A binder for this site has to bury nonpolar surface on a set of helices while accommodating the polar groups and loop backbone around them. Every polar group that gives up water needs a new partner, and every side chain needs room. The target is a TPR-like protein from Agaricomycetes, possibly a single domain of it, and the binder is a 94-residue minibinder.

Target sequence: MSLLLPQGVFYHPHAVCGTLLDQYWPSLTTQMSTGWASSVTPQSSTTDPAEAEAMRCLEEGTVKLEEGDVHAAKSLYRRSNEIKKSASSLFNLGVTHYHLKEYDDAISAWKESIALQPSSPDTHTNLASAYIISPVSRPDLALHHLEIASSLSPEDPEIAFNHAAVLEATGKLEESLEKYKLSQQYGVDRASVHIRNVSAKILAKRAQETQKTGKAE

Starting binder: MSELERLEERLEFLRALKVRLNIQIIFLENALDWMEEQEEARKKRGDDGDPEDRRRAPPPIEEIKEMIEILKILTKAVEAKIEEVEKKIEKEKK

This is the structural model for those sequences.
């Protein structure tokens, strides 16, 4: 078994999670940040030469990201943003920062992206992910942004799944169950395992509370 | 800072760490399910993965499984430490 990952990565909770989740968190990252892969580049219809060049950088950056060249993608997205700052260039730049484990820079870029375009469920979802994975985890901020993302896209099954997962981890089991059920209803079949697990946790919690109440007398 | 305040700050830190570890386990398990799903689909098509295709390198499914087990062990250790600190706080309040 390849347990010989760099020691700081393997035995430090942040390093372990950051290394694997960033590289092998495809269902969450892909679904939470669906705008970074191939379909978020805005359609260009401008005659402004600077805007046209900025758009070309965005498009080329996405090609490099799909090829796995995250550093080239980051340079191209940064150039696009320098030519003409936009919600899209900041969003994609944040994605490259996240892949490179530059979580503070990712959060900063995505906060700027939201300042330009506040109603982006993908950006709020990505912020939530960064707040979870950062060295000092902020599950409170992650839930805040997932609540916004869920409000913006109430029938998005992957947002509901991610929201449910954070609710479960923070002990809000009844709310978590509700969100997992929504996720399953709208197409995420794997939510069924989590529905069973959370339901069992709810029943165990209720049984323990009944036992404590009976013994407190 | 009093001993009670120090113990309460440590408890808050340990609880946040437990939450983070639980979230990490959930997301890794979800990613593992996706990876296994993709690997089964690839085998059904007969696509064994071209060694020259860097974009299709096989996912480290076994390494992720081991990481999940390590995170579960760490979570149990953190839970035990939380219980220890909770007992110390209870004594300090008496």
């Amino acid at each position: 078994m390849s347990l010989l990952l760099p020691q700081g990565v393997f035995y430090h909770p942040h390093a372990v999670c950051g290394t694997l989740l960033d590289q092998y968190w495809p269902s969450l990252t892909t679904q939470m940040s669906t705008g970074w892969a191939s379909s978020v580049t805005p359609q260009s219809s401008t005659t402004d030469p600077a805007e046209a060049e900025a758009m070309r950088c965005l498009e080329e950056g996405t090609v490099k990201l799909e090829e796995g060249d995250v550093h080239a993608a980051k340079s191209l997205y940064r150039r696009s943003n320098e030519i003409k700052k936009s919600a899209s260039s900041l969003f994609n730049l944040g994605v490259t920062h996240y892949h490179l484990k530059e979580y503070d820079d990712a959060i900063s870029a995505w906060k700027e992206s939201i300042a330009l375009q506040p109603s982006s469920p993908d950006t709020h979802t990505n912020l939530a992910s960064a707040y979870i994975i950062s060295p000092v985890s902020r599950p409170d901020l992650a839930l805040h942004h997932l609540e916004i993302a869920s409000s913006l896209s109430p029938e998005d099954p992957e947002i509901a799944f991610n929201h449910a997962a954070v609710l479960e981890a923070t002990g809000k089991l009844e709310e978590s169950l509700e969100k997992y059920k929504l996720s399953q209803q709208y197409g995420v079949d794997r939510a069924s395992v989590h529905i069973r697990n959370v339901s069992a946790k709810i029943l165990a919690k209720r049984a323990q509370e009944t036992q404590k109440t009976g013994k407190a007398e | 800072m009093s001993e009670l305040e120090r113990l309460e700050e440590r408890l808050e830190f340990l609880r946040a760490l437990k939450v983070r570890l639980n979230i990490q386990i959930i997301f890794l398990e979800n990613a593992l399910d996706w990876m296994e799903e993709q690997e089964e689909a690839r085998k059904k098509r007969g696509d064994d993965g071209d060694p020259e295709d860097r974009r299709r390198a096989p996912p480290p499914i076994e390494e992720i499984k081991e990481m999940i087990e390590i995170l579960k062990i760490l979570t149990k250790a953190v839970e035990a430490k939380i219980e220890e600190v909770e007992k110390k706080i209870e004594k300090e309040k008496k």

All structures here are computed, and each change in binding is a model's prediction about the interface, not a measurement. Each variant is built on and compared with the template, the best design so far. Edits are always to the binder.

## Variant 1: V19I/L28Q

Both edits lie in the binder's first helix, where V19 rests on target P139, A169 and T170, and L28 grazes target L20. With V19I/L28Q applied, predicted binding is reduced, and the template stays.

The model cannot place this variant with confidence. Isoleucine may crowd the valine's site, or glutamine may be too polar beside a leucine; the pair does not separate these possibilities.

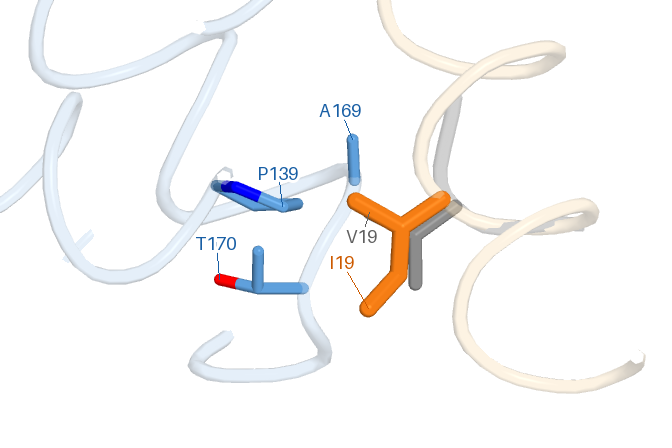
V19I, with the variant laid onto the earlier pose near target P139, A169 and T170 (old side chain gray, new one orange, target residues blue). Each close-up shows one of several predicted models, with close polar atoms joined by dashes; the text counts only contacts that most of the models share.

## Variant 2: V19Y

V19Y alone puts an aromatic ring where valine meets target P139, A169 and T170. The predicted consequence for complex formation is a loss, so V19 remains.

Again no reliable pose emerges. Both larger residues tried here appear in weaker variants, which suggests that space is tight.

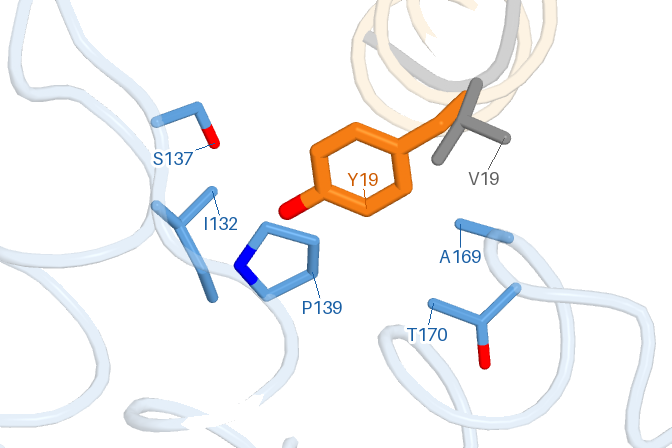
V19Y beside target I132, S137, P139, A169 and T170.

## Variant 3: I64E/I70P

Binder I64 and I70, in the third helix, make no consistent contact with the target. If I64E/I70P is tested, the model expects it to come out level with the template, which is kept.

The pose shifts, E64 brushes target L20 and Y24, and P70 stays clear. Even helix-breaking proline is tolerated, perhaps because this stretch contributes little to the interface.

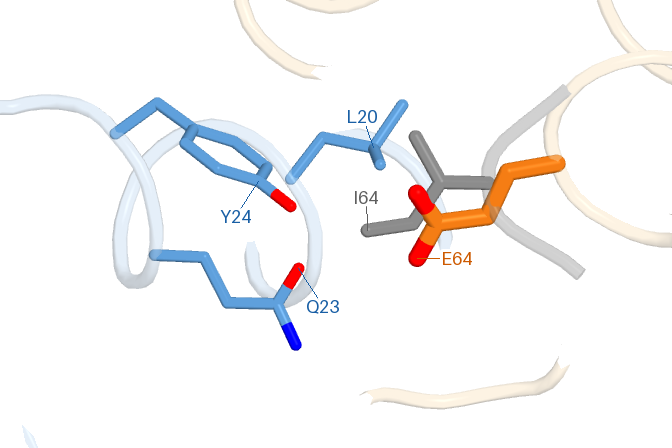
I64E near target L20, Q23 and Y24.

## Variant 4: R20K/W34E

In the first helix, R20 hydrogen-bonds to the backbone of target I133 and S134 and lies against S137, while W34 has no stable partner. R20K/W34E is predicted to improve binding and becomes the template.

K20 keeps those interactions and adds packing on target I133. In the shifted pose, E34 lightly touches target R190 and binder F27 reaches target P26. Lysine may fit the loop better, and glutamate may suit the nearby positive charge, but neither edit can be credited alone.

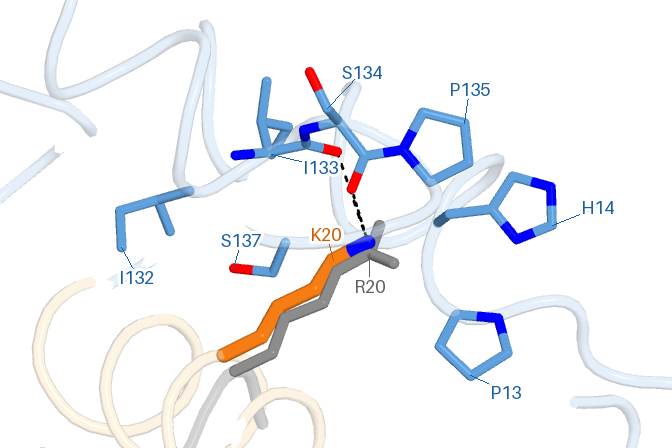
R20K beside target I132, I133, S134, P135 and S137.

## Variant 5: N30Y

N30, in the first helix, now only skims target F161, R190 and H194. Per the model, binding after N30Y moves sharply upward, and the edit is carried forward.

Y30 packs against those same residues, and binder D33 gains a salt bridge to target R190. A broad ring probably fills space that asparagine leaves open, and aromatic and guanidinium groups both make good partners for it.

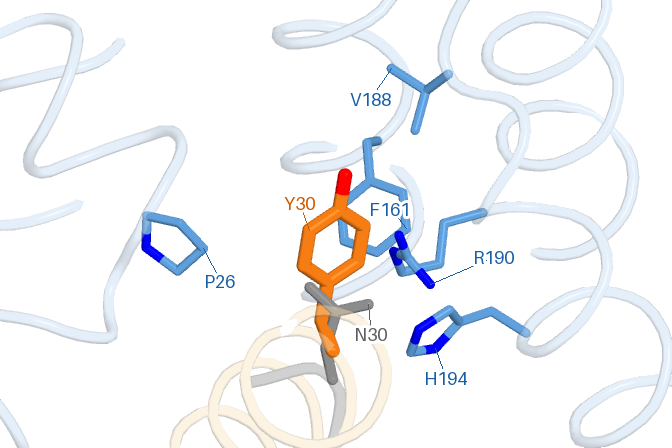
N30Y among target F161, V188, R190 and H194.

## Variant 6: I26L/I64L

Binder I26, in the first helix, sits on target A165 and E168, and I64 now contacts target L20. With I26L/I64L applied, modelled binding is greatly reduced, and both isoleucines are kept.

No dependable pose is found. Leucine matches isoleucine in size but branches farther from the backbone, so shape is the likely issue. The earlier tolerance of E64 points toward position 26, without isolating it.

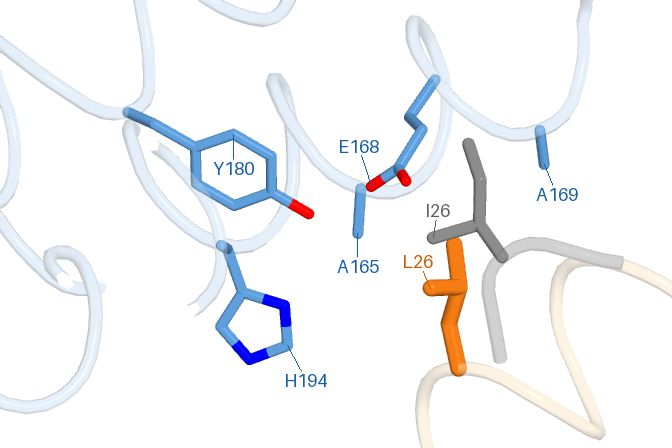
I26L near target A165, E168, A169, Y180 and H194.

## Variant 7: Y30S

Y30S removes the ring that lies against target F161, R190 and H194. For complex formation the model predicts a loss, and Y30 stays.

S30 still touches target F161 and hydrogen-bonds to R190. However, the pose shifts, binder D33 and E37 lose their salt bridges to R190, and binder I64 leaves target L20. With asparagine also behind tyrosine, this position seems to reward broad packing over a small polar group.

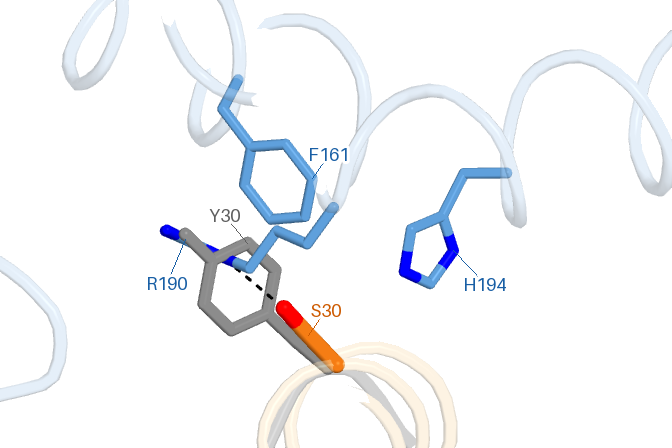
Y30S with target F161, R190 and H194, the old binder laid onto the new pose.

## Variant 8: A16N/K20E

A16, in the first helix, lies against target S137 and P139, while K20 touches target I133 and hydrogen-bonds to the backbone there and at S134. If A16N/K20E is tested, its predicted binding should fall far behind the template's, so it is dropped.

N16 touches target P139 and hydrogen-bonds to the backbone of S137. E20 merely rests on S137, and binder Y30 loses target H194. Glutamate cannot donate hydrogen bonds to backbone carbonyls as lysine can, a plausible cause, although N16 may contribute.

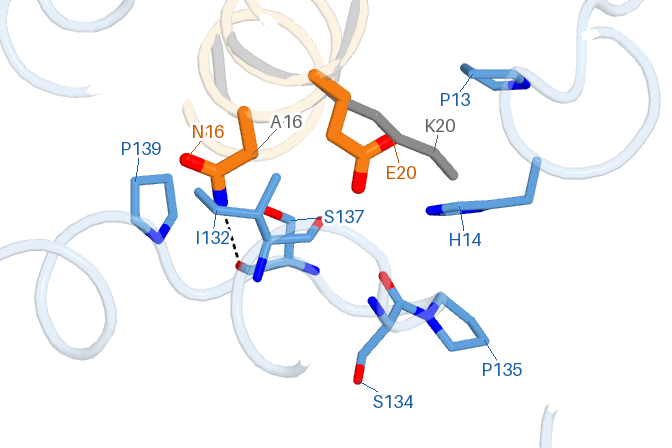
A16N/K20E near target I132, S134, P135, S137 and P139, the old binder laid onto the new pose.

## Variant 9: N22K

Binder N22, in the first helix, contacts target A169. N22K is predicted to make no real difference to binding, and the template is unchanged.

The pose moves, but K22 still lies on target A169. Its charged tip probably remains in solvent.

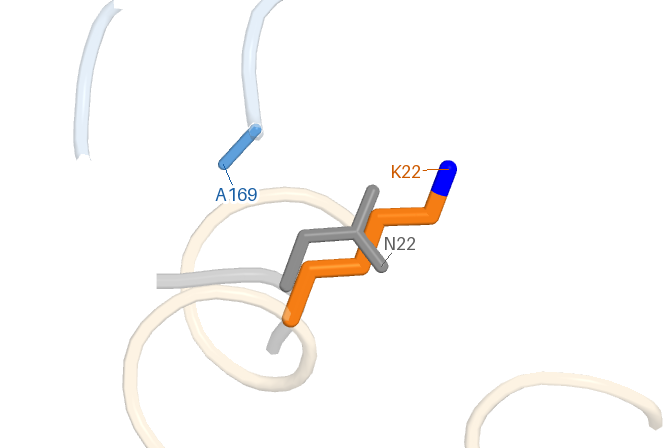
N22K next to target A169.

## Variant 10: K20H

K20H replaces the lysine that packs on target I133 and hydrogen-bonds to the backbone of I133 and S134. Per the model, binding moves steeply downward, so K20 is retained.

The variant has no trustworthy pose. Histidine is shorter, stiffer and usually neutral. Taken with arginine and glutamate, it suggests that the loop prefers a long, positively charged donor.

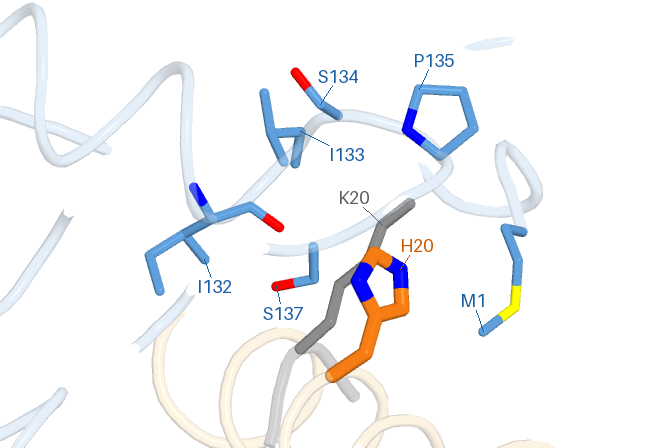
K20H beside target I132, I133, S134, P135 and S137.

## Variant 11: A16G/F27Y

Binder A16 touches target S137 and P139, and F27, farther along the first helix, packs against target W25, F161, N162 and A165. With A16G/F27Y applied, predicted binding is enhanced, and this variant becomes the template.

G16 only grazes target S137. Y27 keeps target F161 and A165 and hydrogen-bonds to N162. As the pose shifts, binder K20 trades its backbone bond to target I133 for one to P135, binder N22 bonds to the backbone of target A169, and binder E29 bonds to target N197. Binder I23 and I64 leave target I132 and L20, respectively. The new hydroxyl may help, or glycine may let the helix settle differently; the effects are not separable.

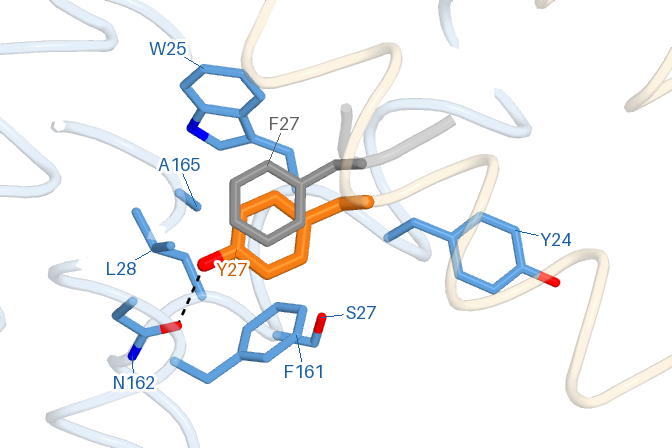
F27Y among target Y24, W25, F161, N162 and A165.

## Variant 12: E12Y

E12, early in the first helix, makes only glancing contact with target R138. E12Y brings no predicted difference in complex formation and is not adopted.

In a shifted pose, Y12 packs on target V136 and R138 and hydrogen-bonds to R138. These added contacts do not explain the flat result.

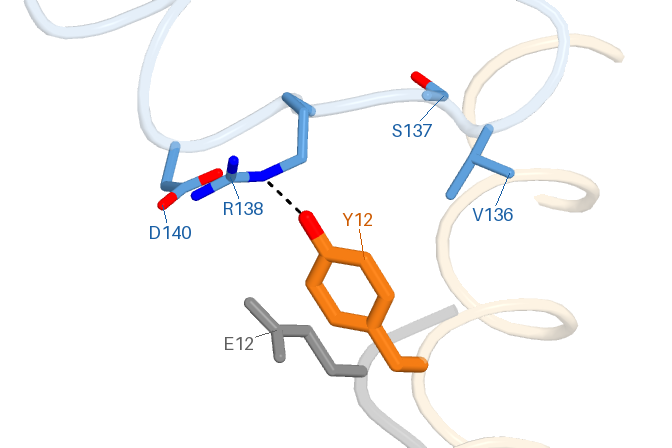
E12Y near target V136, S137, R138 and D140.

## Variant 13: Q24M/I26R

Binder Q24, in the first helix, brushes target L21, and I26 rests on target A165 and E168. If Q24M/I26R is tested, the model expects it to finish far behind the template, which stands.

M24 packs on target L21, W25 and I133. R26 forms a salt bridge with target E168 and touches H194, but approaches the like charge of K201. The shifted pose adds packing elsewhere, yet binder Y27 loses target F161 and N162, and binder E29 loses target N197. Repulsion may matter, but the leucine variant also suffers, so losing isoleucine's shape is the simpler inference. Neither variant changes position 26 alone.

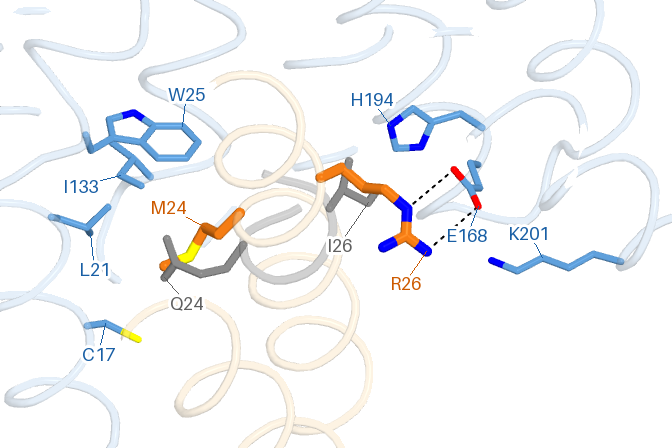
Q24M/I26R with target L21, W25, I133, E168, H194 and K201.

## Variant 14: E34W/M35E

Late in the first helix, E34 lies against target R190 and M35 skims target Y24. E34W/M35E probably leaves binding as it is, by the model's account, and is not carried forward.

The pose shifts, W34 also packs on target R190, and E35 has no lasting contact. Position 34 apparently does not require a negative charge.

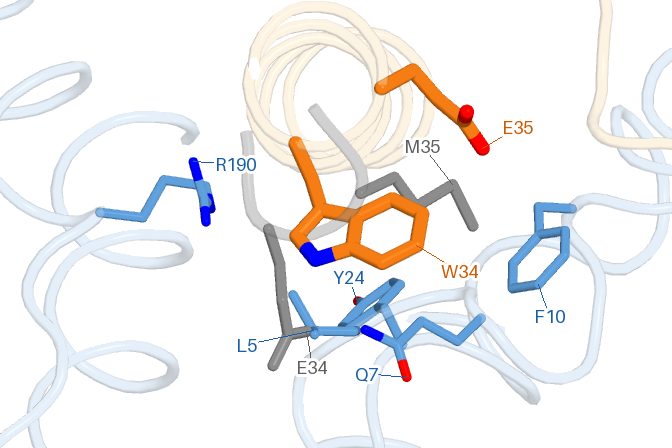
E34W/M35E near target L5, F10, Y24 and R190.

## Variant 15: I23V

Binder I23, in the first helix, packs against target A165, V166 and A169. Per the model, binding after I23V moves neither up nor down, and I23 stays.

V23 contacts target I132 and V166. Binder Y27 gains target P26, while binder E29 loses its bond to target N197. This nonpolar patch seems to accept either branched residue.

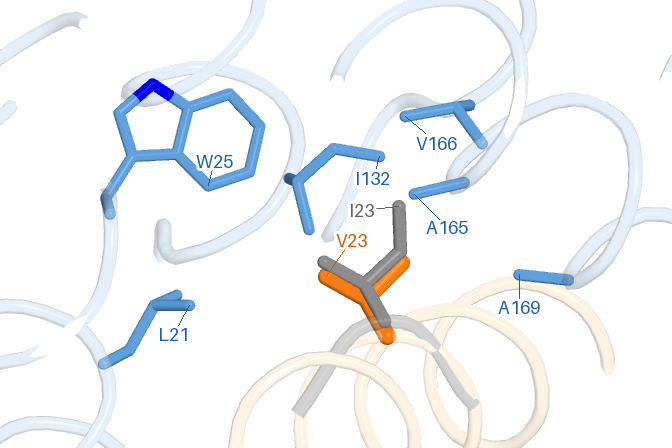
I23V among target I132, A165, V166 and A169.

## Variant 16: I23V/E63A

Here the shortening of I23, which lies on target A165, V166 and A169, accompanies an edit to E63, a third-helix residue with no regular target contact. With I23V/E63A applied, predicted binding is maintained, and the template is kept.

The pose shifts, V23 packs only on target I132, and A63 stays off the interface. Neither edit seems to disturb anything essential.

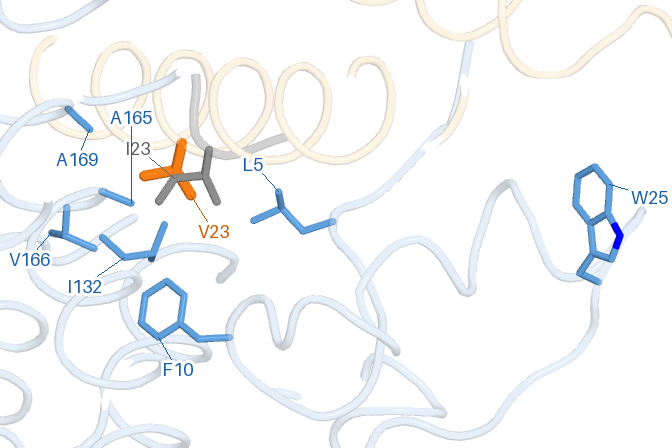
I23V with target W25, I132, A165, V166 and A169.

## What the target wants

The best design is variant 11, which differs from the start by A16G/R20K/F27Y/N30Y/W34E. It is predicted to bind far better than the starting design, with a confidently modelled interface.

Final binder: MSELERLEERLEFLRGLKVKLNIQIIYLEYALDEMEEQEEARKKRGDDGDPEDRRRAPPPIEEIKEMIEILKILTKAVEAKIEEVEKKIEKEKK

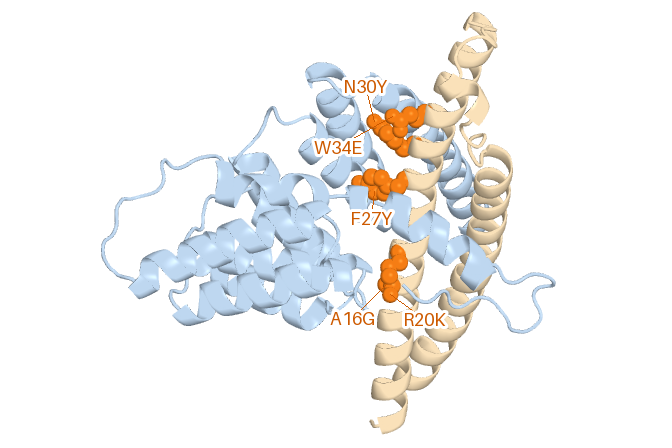
The final complex, with the target pale blue, the binder pale orange and the side chains that differ from the start as orange spheres.

The predictions favor an interface carried by the binder's first helix. Its nonpolar center uses compact, branched side chains: V19 on target P139, A169 and T170, isoleucine or valine at 23 near target V166, and I26 on target A165 and E168. Position 20 favors a long cationic donor, here lysine, for the target backbone around S134 and P135.

Position 30 gives the clearest single-edit gain, with tyrosine against target F161, R190 and H194. Binder D33 and E37 form salt bridges with that same arginine. Y27 adds packing on target F161 and A165 and a hydrogen bond to N162, though its benefit is seen only alongside G16.

The predictions argue against extra bulk at 19, histidine at 20 and small polar residues at 30. Less certainly, because those edits come in pairs, they disfavor glutamate at 20 and leucine or arginine at 26. Binder positions 12, 22, 34, 35, 63 and 70 appear tolerant of the edits tried, and added contacts alone do not ensure better predicted binding.